# Substitutions in a nanobody against a helix-turn-helix protein

The target is a helix-turn-helix domain-containing protein from Sphingomonadales.

Target sequence: MPPRSGHPLHEANLPEPISMRINDACRFTGISRSTLYLLIASGDIEIIKLGASTLVVTESLRRFVNEKRRRAS

Starting nanobody, numbered sequentially along the chain: QVQLVESGGGLVQAGGSLRLSCAASGSDFRLYTIGWYRQAPGKERELVAAILLDGSTGYADSVKGRFTISRDNAKNTVYLQMNSLKPEDTAVYYCNFRRVPELDKNSPREVYWGKGTPVTVSS

Backbone model:
């Protein structure tokens, strides 16, 4: 089934998105929604507001995972 | 500038309930993510419950099913309903407000802490 938007670039060699919605962040990281909300509230995961939308900053997700690996050592 | 006042702490027997309140003044309550933290003597501060701008909530595993965070935007107040309390829940409880930046506006980074309200759960 072709992509709904017709984007030729939506899958293959695109860099990861700069930001994403919360459901996508859960899928991206494997972190539960409840845990993600705690991490947002603590500031470990960054969000931004754009109008009515809430977006998770992708770099903050990567940074969080990397820092967790360091602390576990 | 935001000021936060926690209340509702006290001494309660195991199995009992308490409702903590955190009243905010001086800013638009809707712009903050809110968390309840606790710190027992000799332990690190622990985030136990959070509520986001849209009312979505998250909980630490240690309190899930027993604690409920909620907010009343008209009163600029957040609540933590604590049921089935255990001695392990004994701590000073703090509320924390963290401002969410808005992409199309100058949004200062703001973090505020309350002074804490002590909770003691006796066995």
């Amino acid at each position: 089934m072709p992509p709904r938007s017709g984007h030729p670039l939506h899958e293959a060699n695109l860099p990861e998105p700069i930001s994403m919605r919360i459901n996508d962040a859960c899928r991206f990281t494997g972190i539960s929604r409840s845990t993600l909300y705690l991490l947002i509230a603590s500031g470990d995961i960054e969000i931004i507001k754009l109008g009515a939308s809430t977006l998770v900053v992708t770099e903050s997700l990567r940074r969080f995972v990397n820092e967790k690996r360091r602390r576990a050592s | 500038q935001v000021q936060l006042v926690e209340s509702g702490g006290g001494l309660v027997q195991a199995g009992g309930s308490l409702r903590l309140s955190c009243a905010a003044s001086g800013s638009d309550f809707r712009l903050y993510t809110i968390g309840w933290y606790r710190q027992a003597p000799g332990k690190e501060r622990e985030l136990v419950a959070a509520i986001l701008l849209d009312g979505s909530t998250g909980y630490a595993d240690s309190v899930k099913g027993r604690f409920t965070i909620s907010r009343d935007n008209a009163k600029n107040t957040v609540y933590l309903q604590m049921n089935s309390l255990k001695p392990e829940d004994t701590a000073v409880y703090y509320c924390n407000f963290r401002r969410v930046p808005e992409l199309d506006k100058n949004s200062p980074r703001e973090v505020y802490w309350g002074k804490g309200t002590p909770v003691t759960v006796s066995s």

All structures and binding outcomes here are computed predictions, not measurements.

## Candidate 1: G58F, L103G

Against the starting design, G58F with L103G is predicted to leave a far poorer binder. Binder G58 in CDR2 grazes target S34, Y37 and L38, while L103 in CDR3 rests against target I48 and L50. The candidate has no reliable pose. Crowding at 58 and lost hydrophobic packing at 103 are both plausible causes, and the starting design remains the incumbent.

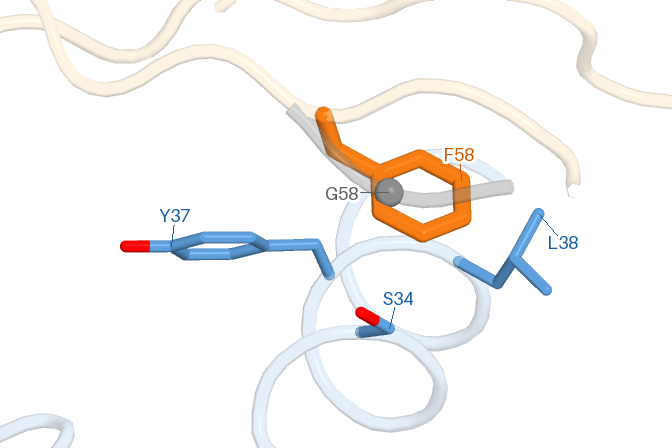
G58F, with the old side chain in gray, the new one in orange, and target S34, Y37 and L38 in blue. In every panel, a dashed line is a polar contact in that particular model; a bond that most other predictions lack is treated as absent in the text.

## Candidate 2: T57L, V100R

For the T57L, V100R candidate, the modelled interface binds worse. Binder V100 lies against target strand residues I47 and I48; arginine instead hydrogen-bonds to the target I45 backbone. The pose shifts, adding a salt bridge from binder D54 to target K49 but separating binder A50 from target L38. Position 57 stays peripheral, so a charge displacing hydrophobic packing is the likelier cause.

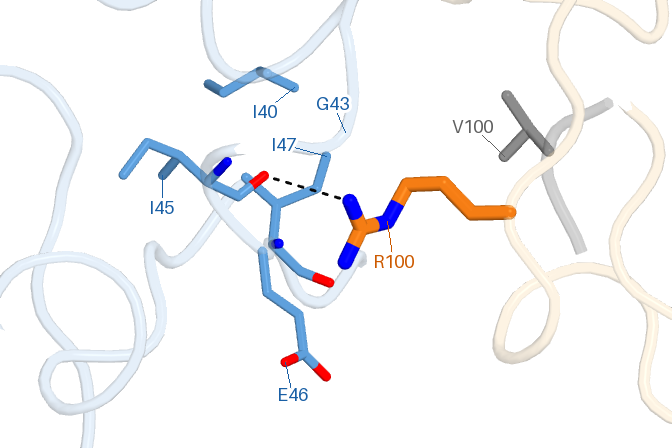
V100R with target I40, I45 and I47, the old binder overlaid on the new pose.

## Candidate 3: N96P

N96P is expected to make the nanobody bind the target worse. Binder N96 only brushes target A41, and proline keeps no stable contact. So small a loss explains little; proline may instead distort the backbone at the base of CDR3.

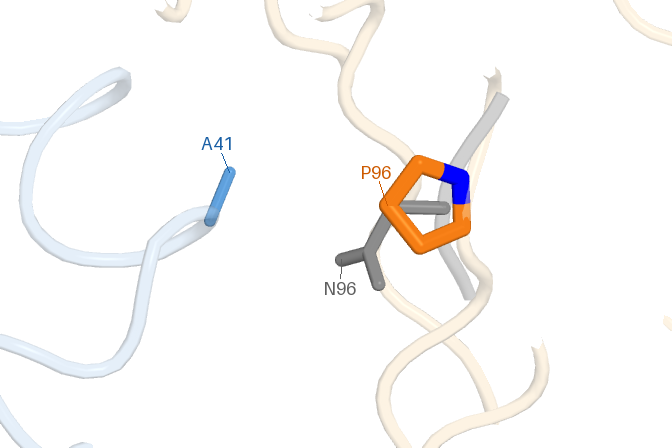
N96P beside target A41.

## Candidate 4: T33W, A50L, L52F

Together, T33W, A50L and L52F severely hinder predicted binding. In the incumbent, binder A50 meets target L38, binder L52 meets target Y37 and I40, and binder T33 skims target I40, A41 and I47. With all three enlarged, no dependable pose emerges. The target helix may leave too little room, though no single substitution can be blamed.

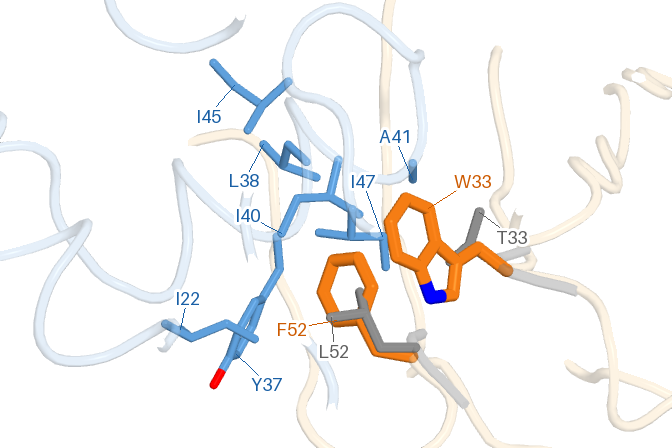
T33W and L52F overlaid on the earlier pose, with target Y37, I40, A41 and I47.

## Candidate 5: Y59G, L103M

Against the incumbent, Y59G with L103M is predicted to leave binding about unchanged. Binder position 59 hydrogen-bonds to target S34 through its backbone, which glycine preserves. Methionine, hydrophobic like leucine, keeps the packing against target I48 and L50 and the backbone bond to K49. Neither substitution is carried forward.

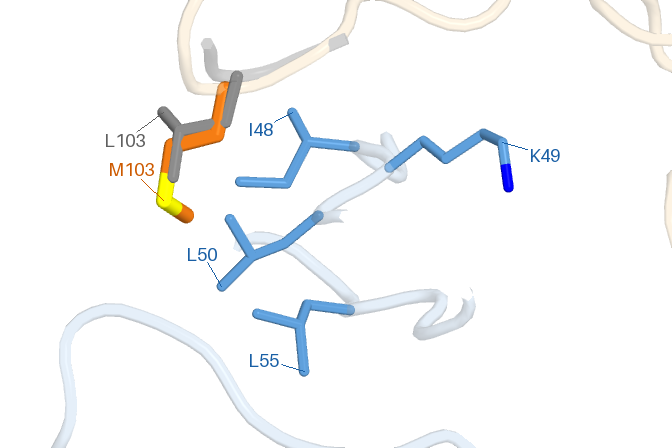
L103M with target I48, K49, L50 and L55.

## Candidate 6: L52V, L53Q

With L52V and L53Q, the modelled interface binds much as before. The shorter valine keeps target Y37 but loses I40, which binder T33 now covers, perhaps compensating. Glutamine lies along target K49 as leucine does. The incumbent stands.

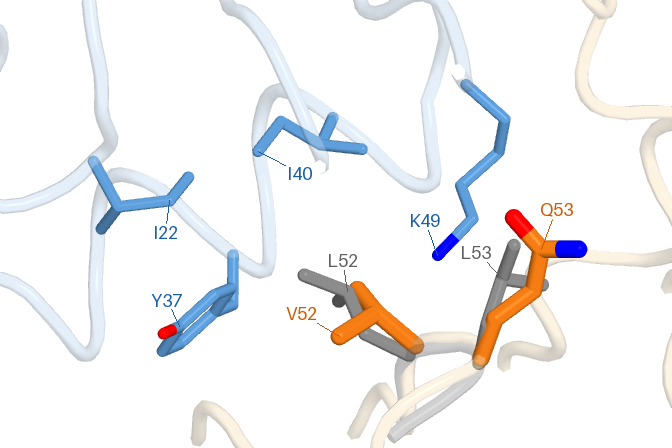
L52V and L53Q with target Y37, I40 and K49.

## Candidate 7: L53D

L53D is predicted to make the nanobody bind the target better. Leucine offers target K49 only nonpolar contact; aspartate stays against it and adds a salt bridge. Binder T33 also gains contact with target A41. Pairing the lysine's positive charge is the likely benefit, and this candidate becomes the incumbent.

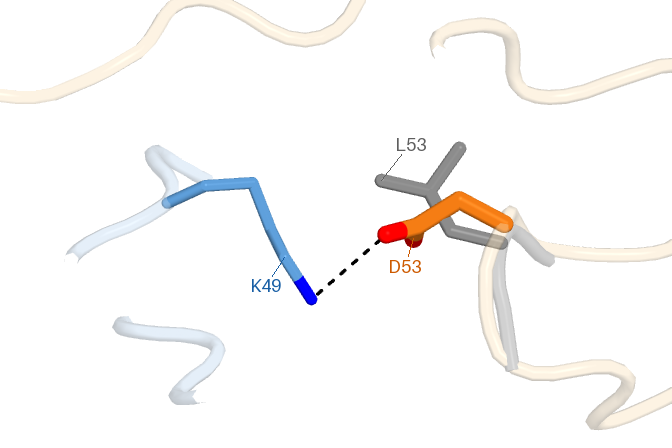
L53D beside target K49.

## Candidate 8: R98Y

For this binder, R98Y greatly hinders computed binding. Binder R98 hydrogen-bonds to the backbone of target A41 and S42 and leans on G43. Arginine suits a helix end, where carbonyl oxygens are typically exposed. Tyrosine loses those bonds and merely grazes target I40 and A41, while CDR2 loses packing against target L38, I40 and K49.

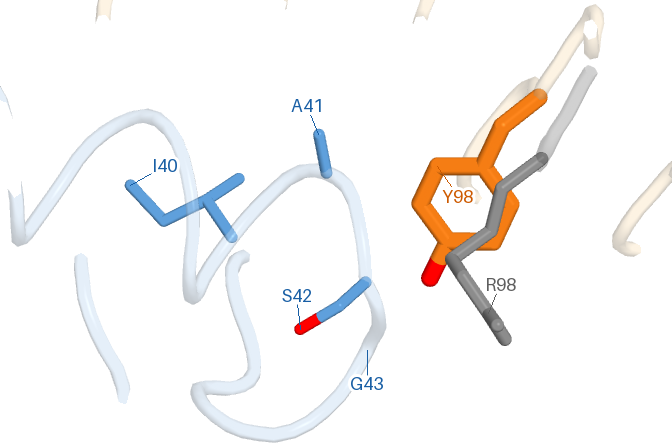
R98Y with target I40, A41, S42 and G43.

## Candidate 9: L52W, T57F, N96M

Relative to the incumbent, L52W, T57F and N96M are predicted to give a poorer binder. Tryptophan keeps target I40, reaches target I47 and hydrogen-bonds to target T54, but gives up Y37. Binder D53 stops packing against target K49, and binder positions 57 and 96 remain marginal. The new contacts may not repay the losses, although the substitutions cannot be separated.

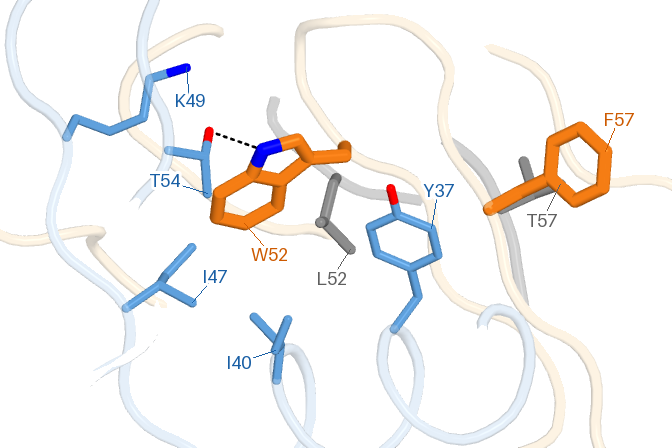
L52W and T57F with target Y37, I40, I47, K49 and T54.

## Candidate 10: T57M, R98H

For the T57M, R98H candidate, the interface is expected to bind worse. Histidine retains the hydrogen bond to the target A41 backbone but loses S42 and G43. Methionine at binder 57 is as peripheral as threonine. Alongside R98Y, this suggests that arginine's reach and multiple donors matter.

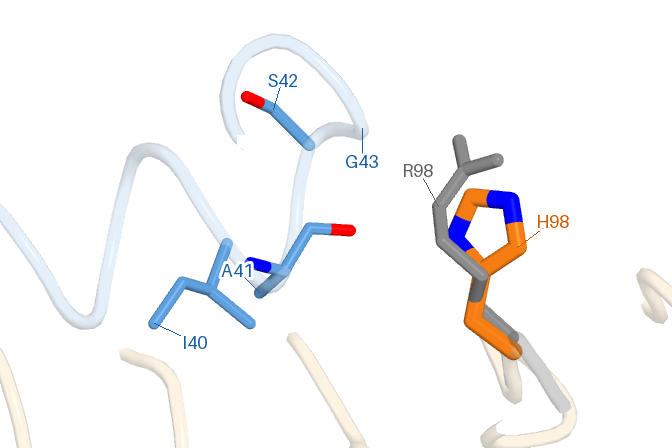
R98H with target I40, A41, S42 and G43.

## Candidate 11: D28G, V100I

D28G with V100I makes the nanobody bind better in the prediction. Binder V100 here touches target I47 and K49; the slightly larger isoleucine also reaches I48, plausibly fitting the hydrophobic strand surface more fully. Binder position 28 has no persistent contact either way, but could contribute indirectly. Both substitutions enter the incumbent.

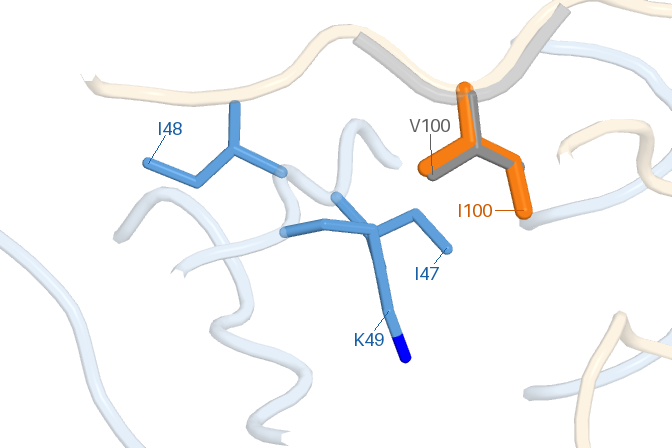
V100I with target I47, I48 and K49.

## Candidate 12: T57V, L103D

The pair T57V and L103D hinders modelled binding. Aspartate loses leucine's packing against target I48 and L50, along with the backbone hydrogen bond to K49. Binder position 57 remains at the margin, so the likely cost is a short, charged side chain facing a hydrophobic patch.

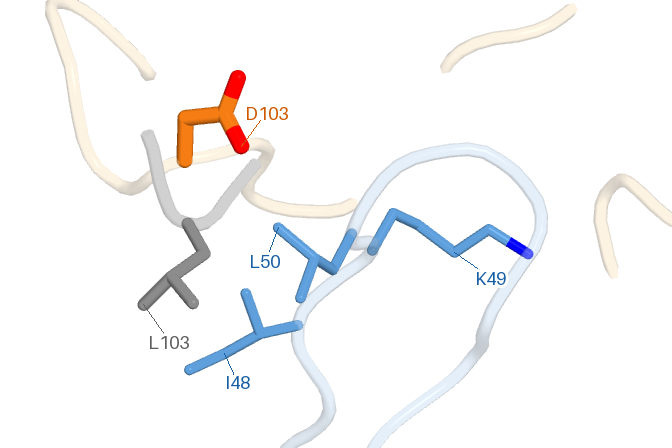
L103D with target I48, K49 and L50.

## Candidate 13: G58L, N96S

Against the incumbent, G58L with N96S is predicted to leave a much poorer binder. Both original residues touch the target only lightly, yet the candidate cannot be placed with confidence. As in candidate 1, a bulky side chain at binder 58 may collide with the target helix, though neither candidate isolates that change.

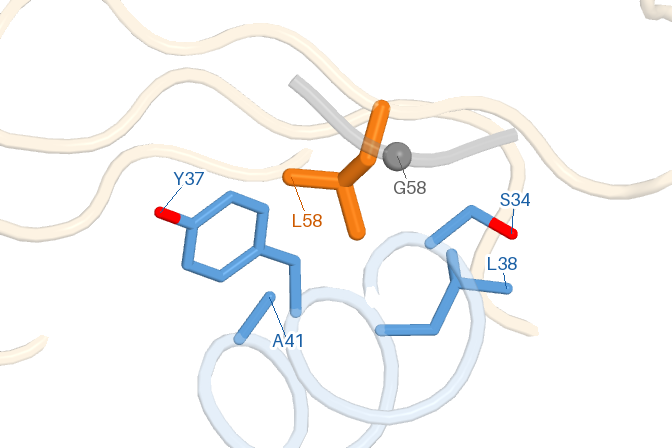
G58L with target S34, Y37, L38 and A41.

## Candidate 14: D53P, I100V, K105V

With D53P, I100V and K105V, the computed interface binds worse. Proline removes the salt bridge and packing with target K49. Valine at binder 100 retains target I47, I48 and K49, so reaching I48 does not require isoleucine. Binder 105 has no lasting contact before or after, leaving the lost charge pair as the simplest explanation.

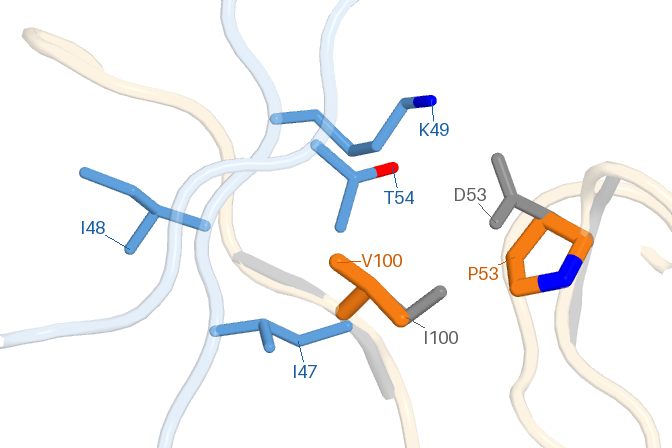
I100V and D53P with target I47, I48, K49 and T54.

## Candidate 15: T57I, D104E

T57I with D104E is expected to make little difference to binding. Isoleucine, like threonine, only skims target S34 and Y37. Binder D104 touches target L50 and glutamate here does not, suggesting that this contact matters little. The incumbent is retained.

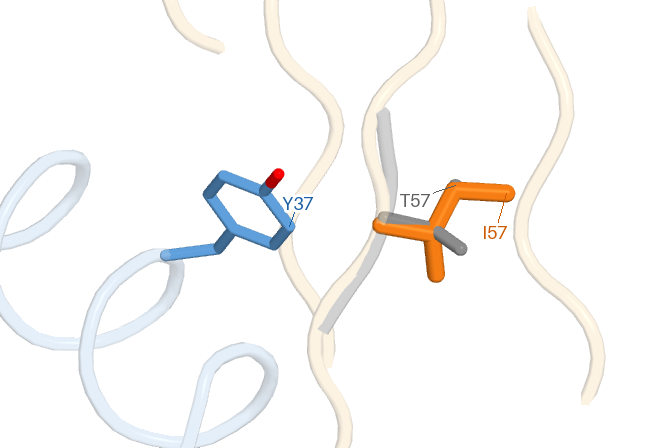
T57I beside target Y37.

## Candidate 16: I34M, L52M, D104E

For this binder, I34M, L52M and D104E together help predicted binding. Binder M52 keeps target Y37 and I40, binder E104 keeps target L50, and binder 34 stays out of steady contact. Elsewhere, binder S56 gains a hydrogen bond to target Y37, and binder L31 replaces D53 in packing against target K49, with the salt bridge intact. Flexible methionine may let CDR2 settle against the helix, but no substitution earns the credit alone. All three join the incumbent.

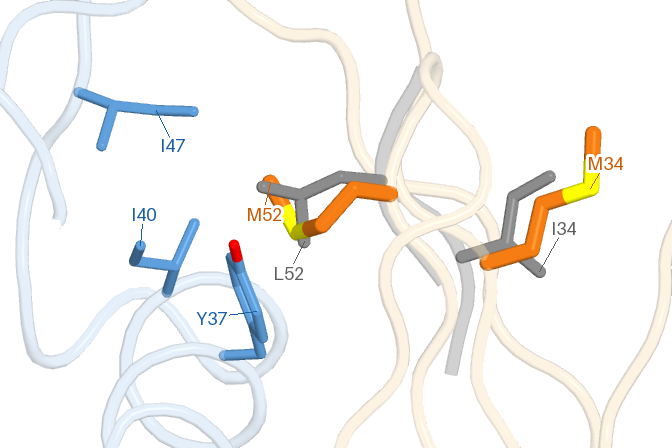
L52M and I34M with target Y37, I40 and I47.

## Candidate 17: A50H, S56T, L103Y

Compared with the incumbent, A50H, S56T and L103Y are predicted to produce a far poorer binder. Each enlarges a contacting residue: A50 at target L38, S56 at target Y37, and L103 at target I48 and L50. Crowding is plausible, as in candidate 4, but there is no trustworthy pose to confirm it.

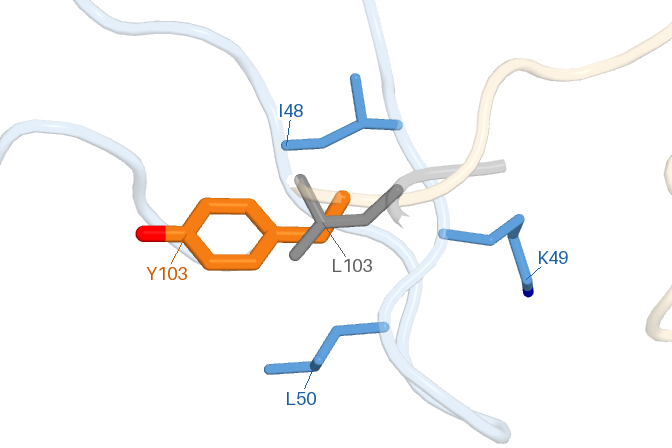
L103Y with target I48, K49 and L50.

## Candidate 18: T57S

For the T57S candidate, the modelled interface binds about the same. Serine brushes target S34 and Y37 just as threonine does, so the missing methyl group appears dispensable. The substitution is not kept.

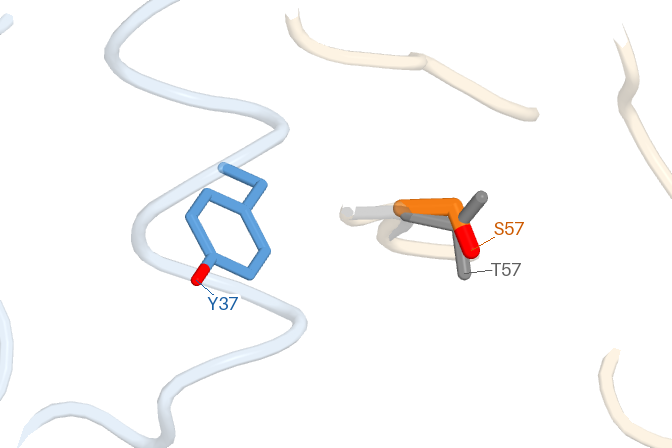
T57S beside target Y37.

## Candidate 19: G58P, I100V, L103S

G58P, I100V and L103S are predicted to make the nanobody bind far worse. Proline presses against target Y37 and L38, while binder A50 loses target L38 and binder S56 loses its bond to target Y37. In CDR3, valine loses target I47, and serine loses target I48 and the backbone bond to K49. Disruption at both helix and strand probably contributes.

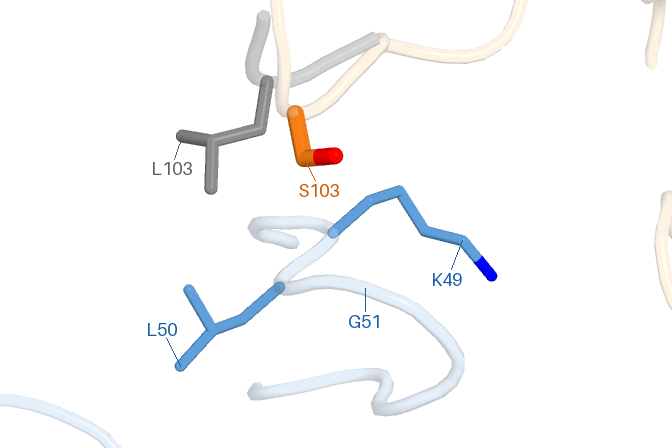
L103S with target K49, L50 and G51, the old binder overlaid on the new pose.

## The resulting design

The best design is candidate 16, carrying D28G, I34M, L52M, L53D, V100I and D104E. Its interface is confidently modelled, and it is predicted to bind far better than the start.

Final sequence: QVQLVESGGGLVQAGGSLRLSCAASGSGFRLYTMGWYRQAPGKERELVAAIMDDGSTGYADSVKGRFTISRDNAKNTVYLQMNSLKPEDTAVYYCNFRRIPELEKNSPREVYWGKGTPVTVSS

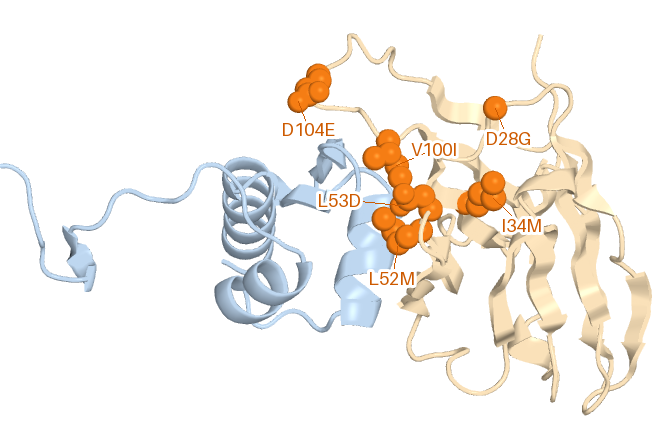
The final complex, with the target pale blue, the binder pale orange and side chains differing from the start as orange spheres.

## What this target wants from a binder

Along the target strand, the predictions favor medium-sized hydrophobic side chains: binder I100 against target I47 and K49, and leucine or methionine at binder 103 against target I48 and L50. Target K49 takes backbone hydrogen bonds from binder P101 and L103, plus a salt bridge from binder D53, the only improvement isolated to one substitution.

At the target helix, they favor arginine at binder 98 for the backbone of target A41 and S42. Methionine or leucine at binder 52 covers target Y37 and I40, with binder S56 hydrogen-bonding to that tyrosine. Binder 57 and the side chain at 59 appear more tolerant.

The predictions argue against rings at binder 98, proline at 96, charges at 100 or 103, and added bulk at A50 or G58, although the evidence on charge and bulk comes only from combined substitutions.